Reading a minibinder interface through its variants

The target is the putative (5-formylfuran-3-yl)methyl phosphate synthase of Methylorubrum extorquens.

Target sequence: MSDIVSISSARPRLLVSVRGPDEALTALRAGADLIDAKDPERGALGALPPETVRAIVAGVGGRAVTSAVAGDGTGREIAAAIATIAATGVDFIKIAVGGADDAALAEAAAQAPGRVIGVLFAEDDVAEDGPARLAAAGFVGAMIDTRGKSGTTLTSLMAAPQLAAFVAGCRTHGLMSGLAGSLGLGDIPVLARLDPDYLGFRGGLCRASDRRQALDGARVAQAVEAMRAGPRADAA

Starting binder sequence: SDEDVQFLIEVINTLMDQAQDLVRSGNPEVATKLIELIQFLIEYADWLAEKGDPELAEKLLELIDRAVEILTELQDALSKQ

Here is the predicted structure of the unmutated complex.
């Protein structure tokens, strides 16, 4: 009975990026659907140390889906990073995929089959065939994020039709889809209409809306409530 | 801008073609989700038409009329599967 409700829901799930096990528990207790391990001090896709990722996985204890960033390296570097993060027990592993040819994409996905999510950056002009290429390479999902963290937001870089085309591409190729990039609570009603599998947050849910400050459990709870309200059509 | 309107036209046309293919190939679940995205983009086009200059608004209204007609046909086809 409860499985039918989750399948029939059109709302995206809430992904919260955390920097350690204390924040992971904060996000979990507030109702986040996905707990994402990411170092906010190391660029757009900063990997946490594997021991920290393991501590996050252990703290979550199977009560939510987990993911972790492996980084934005290339070739053997990214392959080794994927393998290291895969050994921590996270459900999904995120890597940047800009500039990689199809053979490099397939090699990366093969390091953790069925578990690798490709990150495309809004600043890099997301290619229309990005989802198709990632699916053919063996990725389980794709997401859009922003590279810059100085106030430039996803919605300032990509208009709704571009985001819809991305979500549709993921849908038609069987990929999990995610949208992130300095999102705030006000972005949820519009982005939920696009029906991505998840919306990703950190800075907007941190104290003072600063991604380098501590995660604020009350703000996470507000995002959970906004996700449950769904796109404006669920009230009917 | 004119480039933004042209891209919106291209996205809506592409999604309509994909939805038509999915209906014909018997994949109604994905087709239904594409139809929902097209409906959202029609609302977006209507919003742009209200705020845009008259020439861009006319192009958007013509797109909307065509898209609504095609969506109606797709929804009818899905109801018969």
């Amino acid at each position: 009975m409860s499985d039918i409700v989750s399948i029939s829901s059109a709302r995206p799930r809430l992904l919260v990026s955390v920097r350690g096990p204390d924040e992971a528990l904060t996000a979990l207790r507030a109702g986040a659907d996905l707990i994402d391990a990411k170092d906010p001090e190391r660029g757009a896709l900063g990997a946490l140390p594997p021991e920290t990722v393991r501590a996050i996985v252990a703290g979550v204890g199977g009560r939510a889906v987990t993911s972790a960033v492996a980084g934005d390296g290339t070739g053997r570097e990214i392959a080794a990073a994927i393998a290291t993060i895969a050994a921590t027990g996270v459900d999904f592993i995120k890597i940047a995929v800009g500039g990689a040819d199809d053979a490099a994409l397939a090699e990366a996905a093969a390091q953790a089959p069925g578990r690798v999510i490709g990150v495309l950056f809004a600043e890099d002009d997301v290619a229309e065939d990005g989802p198709a290429r990632l699916a053919a390479a063996g990725f389980v999902g794709a997401m859009i994020d922003t590279r810059g963290k100085s106030g430039t937001t996803l919605t300032s870089l990509m208009a709704a039709p571009q985001l819809a085309a991305f979500v549709a591409g993921c849908r038609t190729h069987g990929l999990m889809s995610g949208l992130a990039g300095s999102l705030g609570l006000g972005d949820i009603p519009v982005l939920a209409r696009l029906d991505p599998d998840y919306l990703g947050f950190r800075g907007g849910l941190c104290r003072a809306s600063d991604r380098r400050q501590a995660l604020d459990g009350a703000r996470v709870a507000q995002a959970v409530e906004a996700m449950r309200a769904g796109p404006r059509a669920d009230a009917a | 801008s004119d480039e933004d309107v042209q891209f919106l036209i291209e996205v809506i046309n592409t999604l309509m073609d994909q939805a038509q293919d999915l209906v014909r190939s018997g994949n109604p679940e994905v087709a239904t989700k594409l139809i929902e995205l097209i409906q959202f983009l029609i609302e977006y086009a209507d919003w742009l038409a209200e705020k845009g200059d008259p020439e861009l608004a006319e192009k958007l209204l013509e797109l909307i009329d065509r898209a609504v007609e095609i969506l109606t046909e797709l929804q009818d086809a899905l109801s018969k599967q």

All structures and binding outcomes here are computed predictions, not laboratory measurements.

Q: What does the replacement V11→W, in the binder's first helix, do to binding?

A: Predicted binding falls far below that of the starting design. V11 rests against target A165, whereas the tryptophan variant finds no reliable placement on the target. A large, rigid indole probably cannot fit where the helices approach so closely. The starting sequence remains the working design.

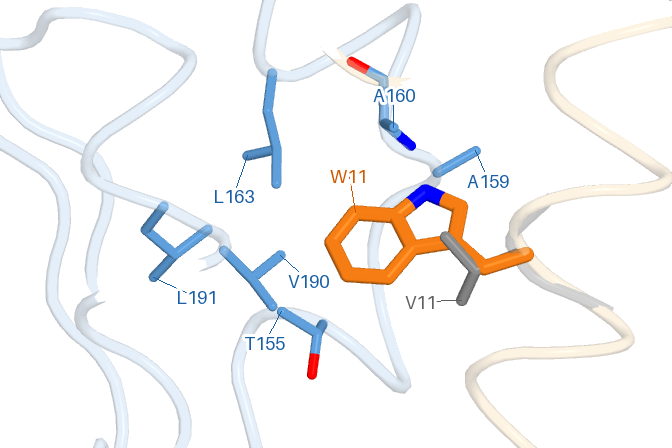
V11→W, with the earlier binder overlaid on the variant's pose, shows the old side chain in gray, the new in orange, and target residues including A159, A160 and L163 in blue. In every panel, a dashed line is a polar contact in that particular model; the discussion ignores those that don't recur across predictions.

Q: Is the F7→Y variant a stronger binder than the working design?

A: Yes, it is predicted to be much stronger. Both rings lie against target P161 and Q162 from the first helix. Tyrosine adds a hydroxyl that may suit partly polar surroundings, although the unchanged contacts do not explain the gain. Y7 is carried forward.

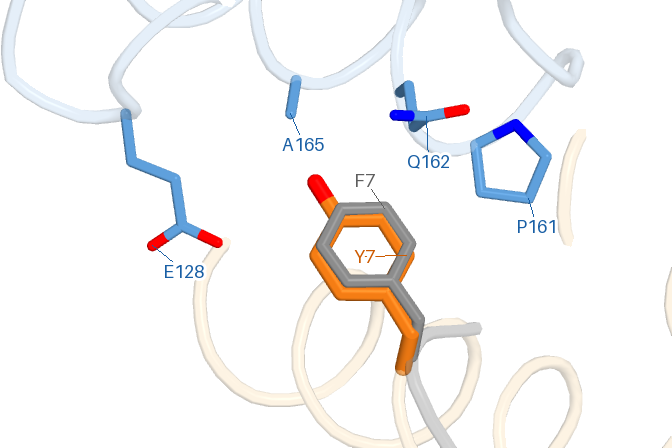
F7→Y is shown with target E128, P161, Q162 and A165.

Q: Would you expect K33→Q + E43→Q, both in the second helix, to destabilise the complex?

A: Yes, severe destabilisation is predicted, with no dependable binding arrangement. In the working design, K33 forms a salt bridge with target D195, and E43 forms one with target R193. Neutral glutamine can preserve neither, but the share of each replacement is unknown. Neither is kept.

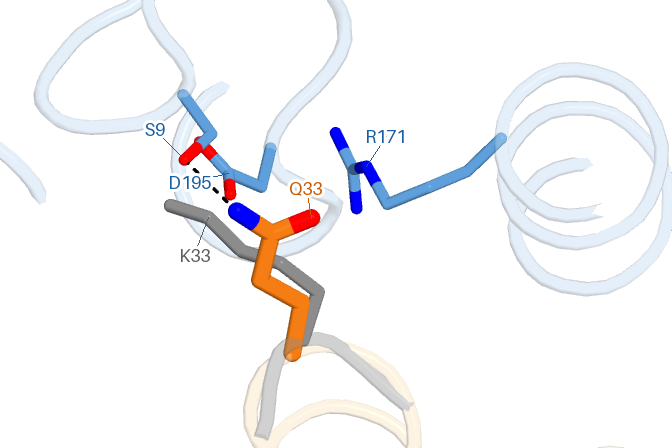
K33→Q is shown with target S9, R171 and D195.

Q: Should K33→D help the binder engage the target?

A: No, it is expected to hinder engagement greatly, leaving the binder's position uncertain. K33 lies along target R171, despite their shared positive charge, and pairs with target D195. Aspartate is shorter and would probably repel that acidic partner. Lysine stays.

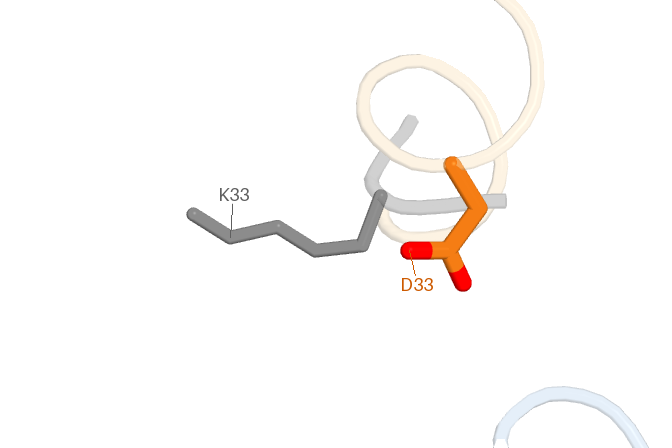
K33→D is shown with the earlier binder overlaid on the variant's pose.

Q: Does T14→K + K33→R make the binder stickier?

A: Yes, slightly stickier in the prediction. Position 14, in the first helix, makes no consistent target contact before or after. R33 keeps lysine's contacts with target R171 and D195, while binder V30 loses touch with target T172. Nothing here clearly explains the small gain or assigns it to one replacement. Both enter the working design.

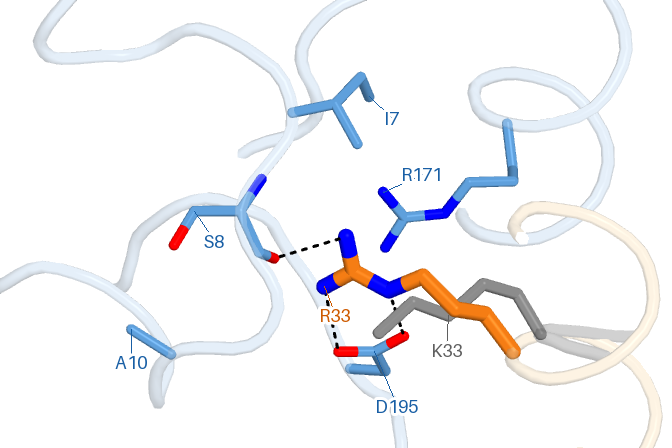
K33→R is shown with target residues including A10, R171 and D195.

Q: What is the binding consequence of R33→K + L34→A?

A: Computed binding is greatly reduced, and no convincing complex forms. L34, in the second helix, covers target A168 and T172, and alanine would probably leave a gap there. Lysine was tolerated at position 33 earlier, which casts suspicion on L34→A without isolating it. Both are discarded.

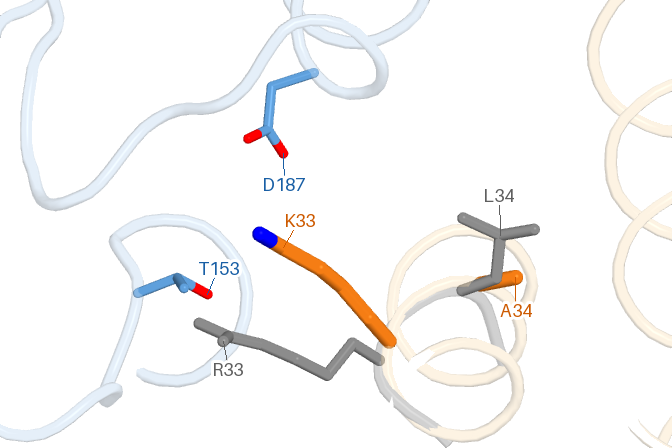
R33→K + L34→A is shown with target T153 and D187, the earlier binder overlaid on the variant's pose.

Q: Does the V11→I variant bind more strongly than the working design?

A: No, it is predicted to be weaker. Isoleucine still meets target A165, and binder W47 gains a contact with A236 at the target's C-terminus, so the contacts offer no clear cause. Extra bulk on a side chain that branches next to the backbone may fit awkwardly. Valine stays.

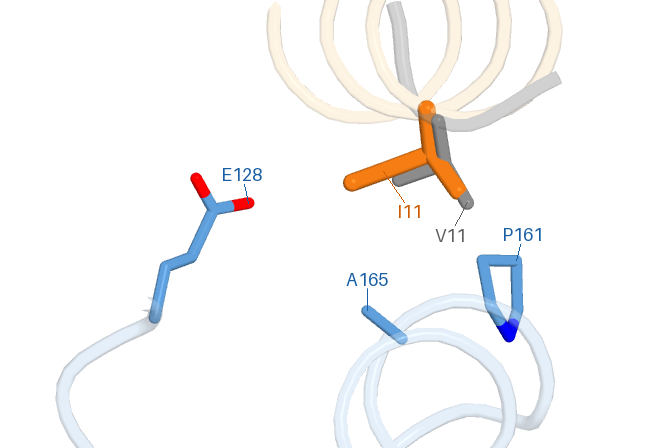
V11→I is shown with target E128, P161 and A165.

Q: Is L8→F + R33→K likely to destabilise the complex?

A: Yes, the modelled complex is far less stable and has no well-defined arrangement. L8, in the first helix, sits against target P161, where a phenyl ring might crowd the interface. Lysine could also alter the pairing with target D195, so the effects cannot be separated. The working design is unchanged.

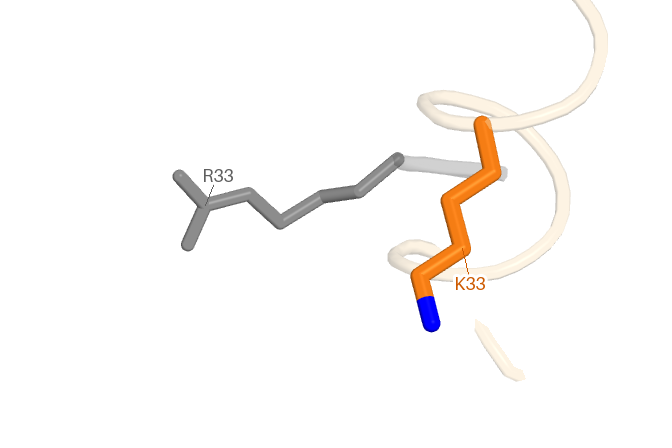
R33→K is shown with the earlier binder overlaid on the variant's pose.

Q: Would you expect R33→D to help engagement?

A: No, predicted engagement is far poorer, with no trustworthy placement. R33 reaches along target R171 to pair with target D195. Aspartate has now fared badly in place of both lysine and arginine, suggesting that this site favors a long, positive side chain despite the nearby target arginine. R33 is retained.

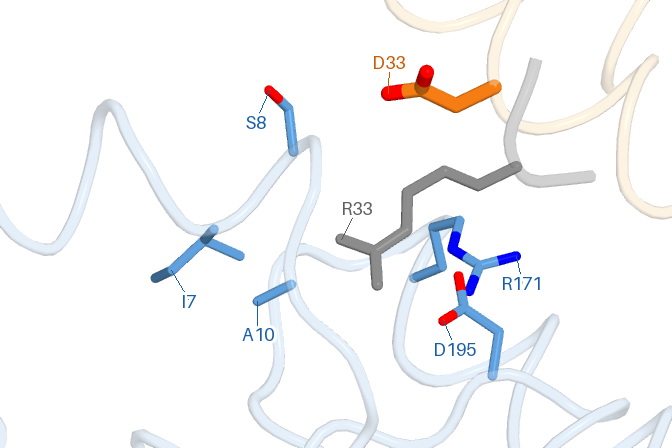
R33→D is shown with target residues including S8, R171 and D195.

Q: Does V11→R make the binder stickier?

A: No, it is predicted to be much less sticky, and where it sits becomes unclear. Valine offers target A165 a compact, nonpolar surface. Arginine brings length and a charge that is probably costly to bury there. The replacement is dropped.

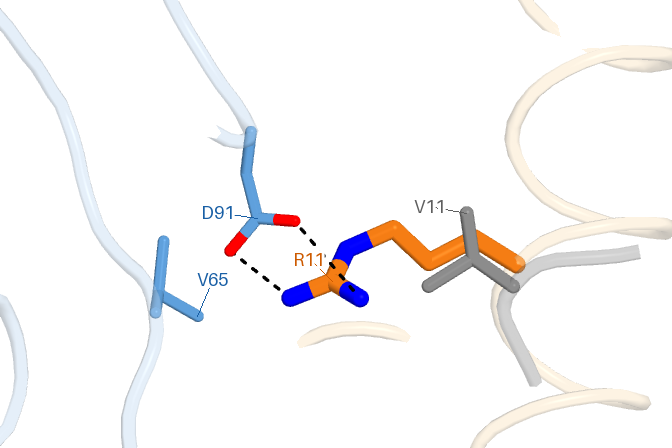
V11→R is shown with target V65 and D91, the earlier binder overlaid on the variant's pose.

Q: How does V11→L affect binding?

A: Predicted binding is slightly enhanced. Leucine keeps the contact with target A165 and also reaches target P161. Elsewhere, salt bridges appear between binder K14 and target E128, and between binder R33 and target D197. Leucine branches farther from the backbone than isoleucine and suits helices well, which may let it fill this space comfortably. L11 joins the working design.

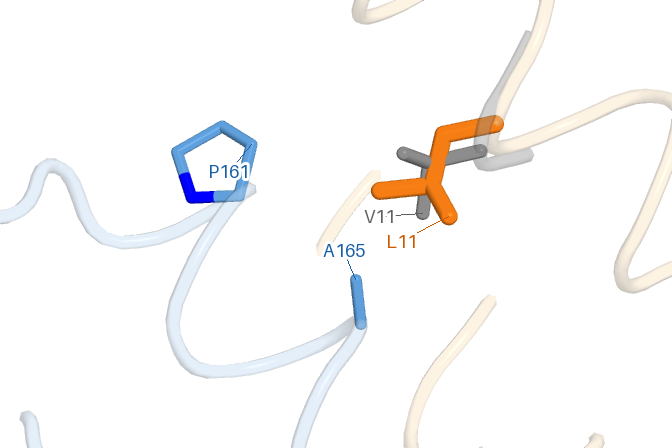
V11→L is shown with target P161 and A165.

Q: Is the L37→F variant a stronger binder than the working design?

A: No, it is computed to be far weaker, without a credible docked position. From the second helix, L37 nestles among target A164, A168 and L194. Phenylalanine is also hydrophobic, so the likely problem is the size and shape of its flat ring. Leucine stays.

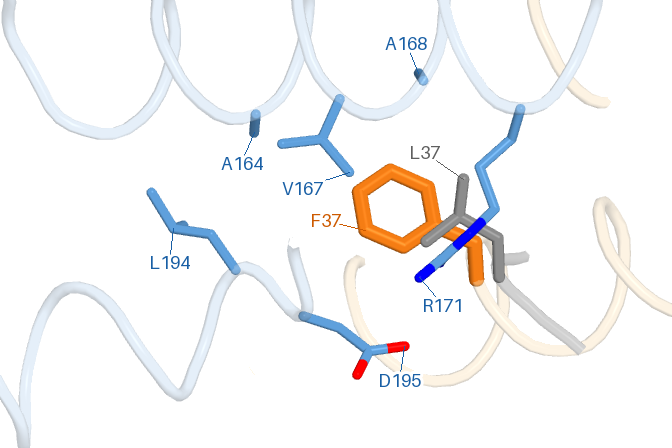
L37→F is shown with target residues including A164, A168 and L194, the earlier binder overlaid on the variant's pose.

Q: Would you expect L37→R to destabilise the complex?

A: Yes, a large loss of stability is predicted, and the binder cannot be placed reliably. Arginine would bring a long, charged side chain into the nonpolar patch that leucine covers on target A164, A168 and L194. That patch appears to need both the shape and the oily character of leucine, which is kept.

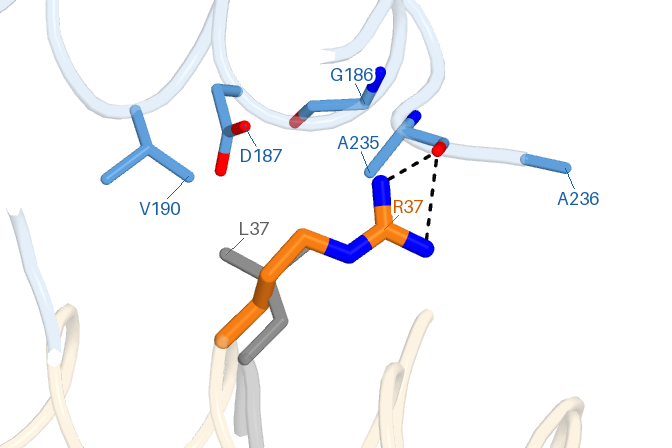
L37→R is shown with target residues including G186, D187 and V190, the earlier binder overlaid on the variant's pose.

Q: Should L41→V help the binder engage the target?

A: No, it is expected to hinder engagement severely, leaving no clear binding mode. L41, one helical turn beyond L37, touches target P161 and A164. Valine is shorter and less favorable in helices, so it may fall short of that surface or unsettle the second helix. L41 remains.

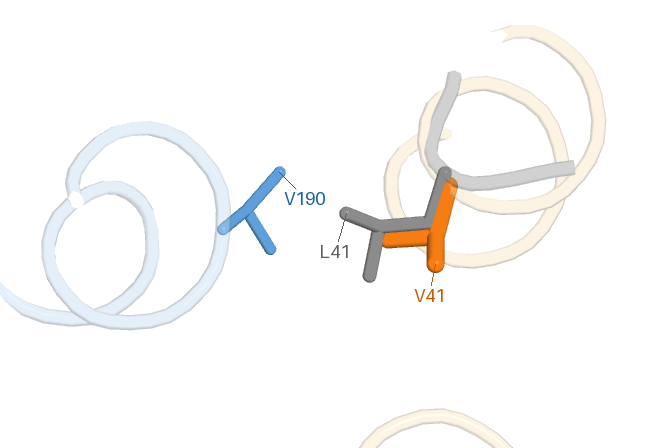
L41→V is shown with target V190, the earlier binder overlaid on the variant's pose.

The best design overall carries F7→Y + V11→L + T14→K + K33→R. It has a confidently modelled interface and is predicted to bind far better than the starting design.

Final binder sequence: SDEDVQYLIELINKLMDQAQDLVRSGNPEVATRLIELIQFLIEYADWLAEKGDPELAEKLLELIDRAVEILTELQDALSKQ

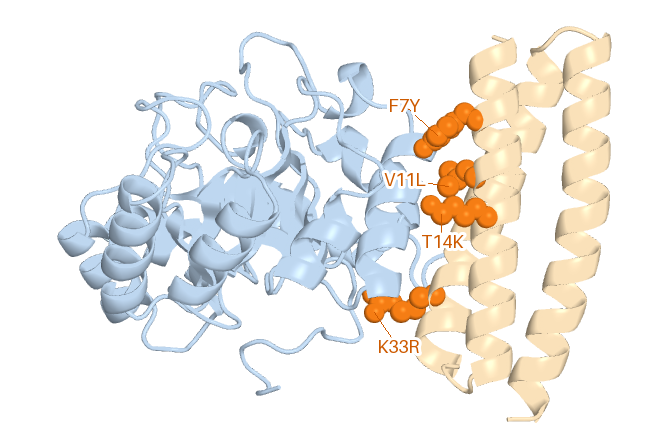
The whole final complex shows the target in pale blue and the binder in pale orange, with side chains that differ from the start as orange spheres.

For this target, the predictions favor a closely fitted hydrophobic face bordered by salt bridges. On the binder's first helix, they prefer tyrosine at position 7 against target P161 and Q162, and, by a small margin, leucine at position 11 against target P161 and A165. On the second, they favor leucine at positions 37 and 41, together covering target P161, A164, A168 and L194. Binder L8, L15, V30, L34, F40 and Y44 complete this face, although none is varied alone.

At the border, the predictions favor arginine or lysine at binder position 33, facing target D195. Binder K14 and E43 pair with target E128 and R193 respectively, but their separate value is uncertain. The choices to avoid in the binder are aspartate at 33; tryptophan, arginine or, less severely, isoleucine at 11; phenylalanine or arginine at 37; and valine at 41.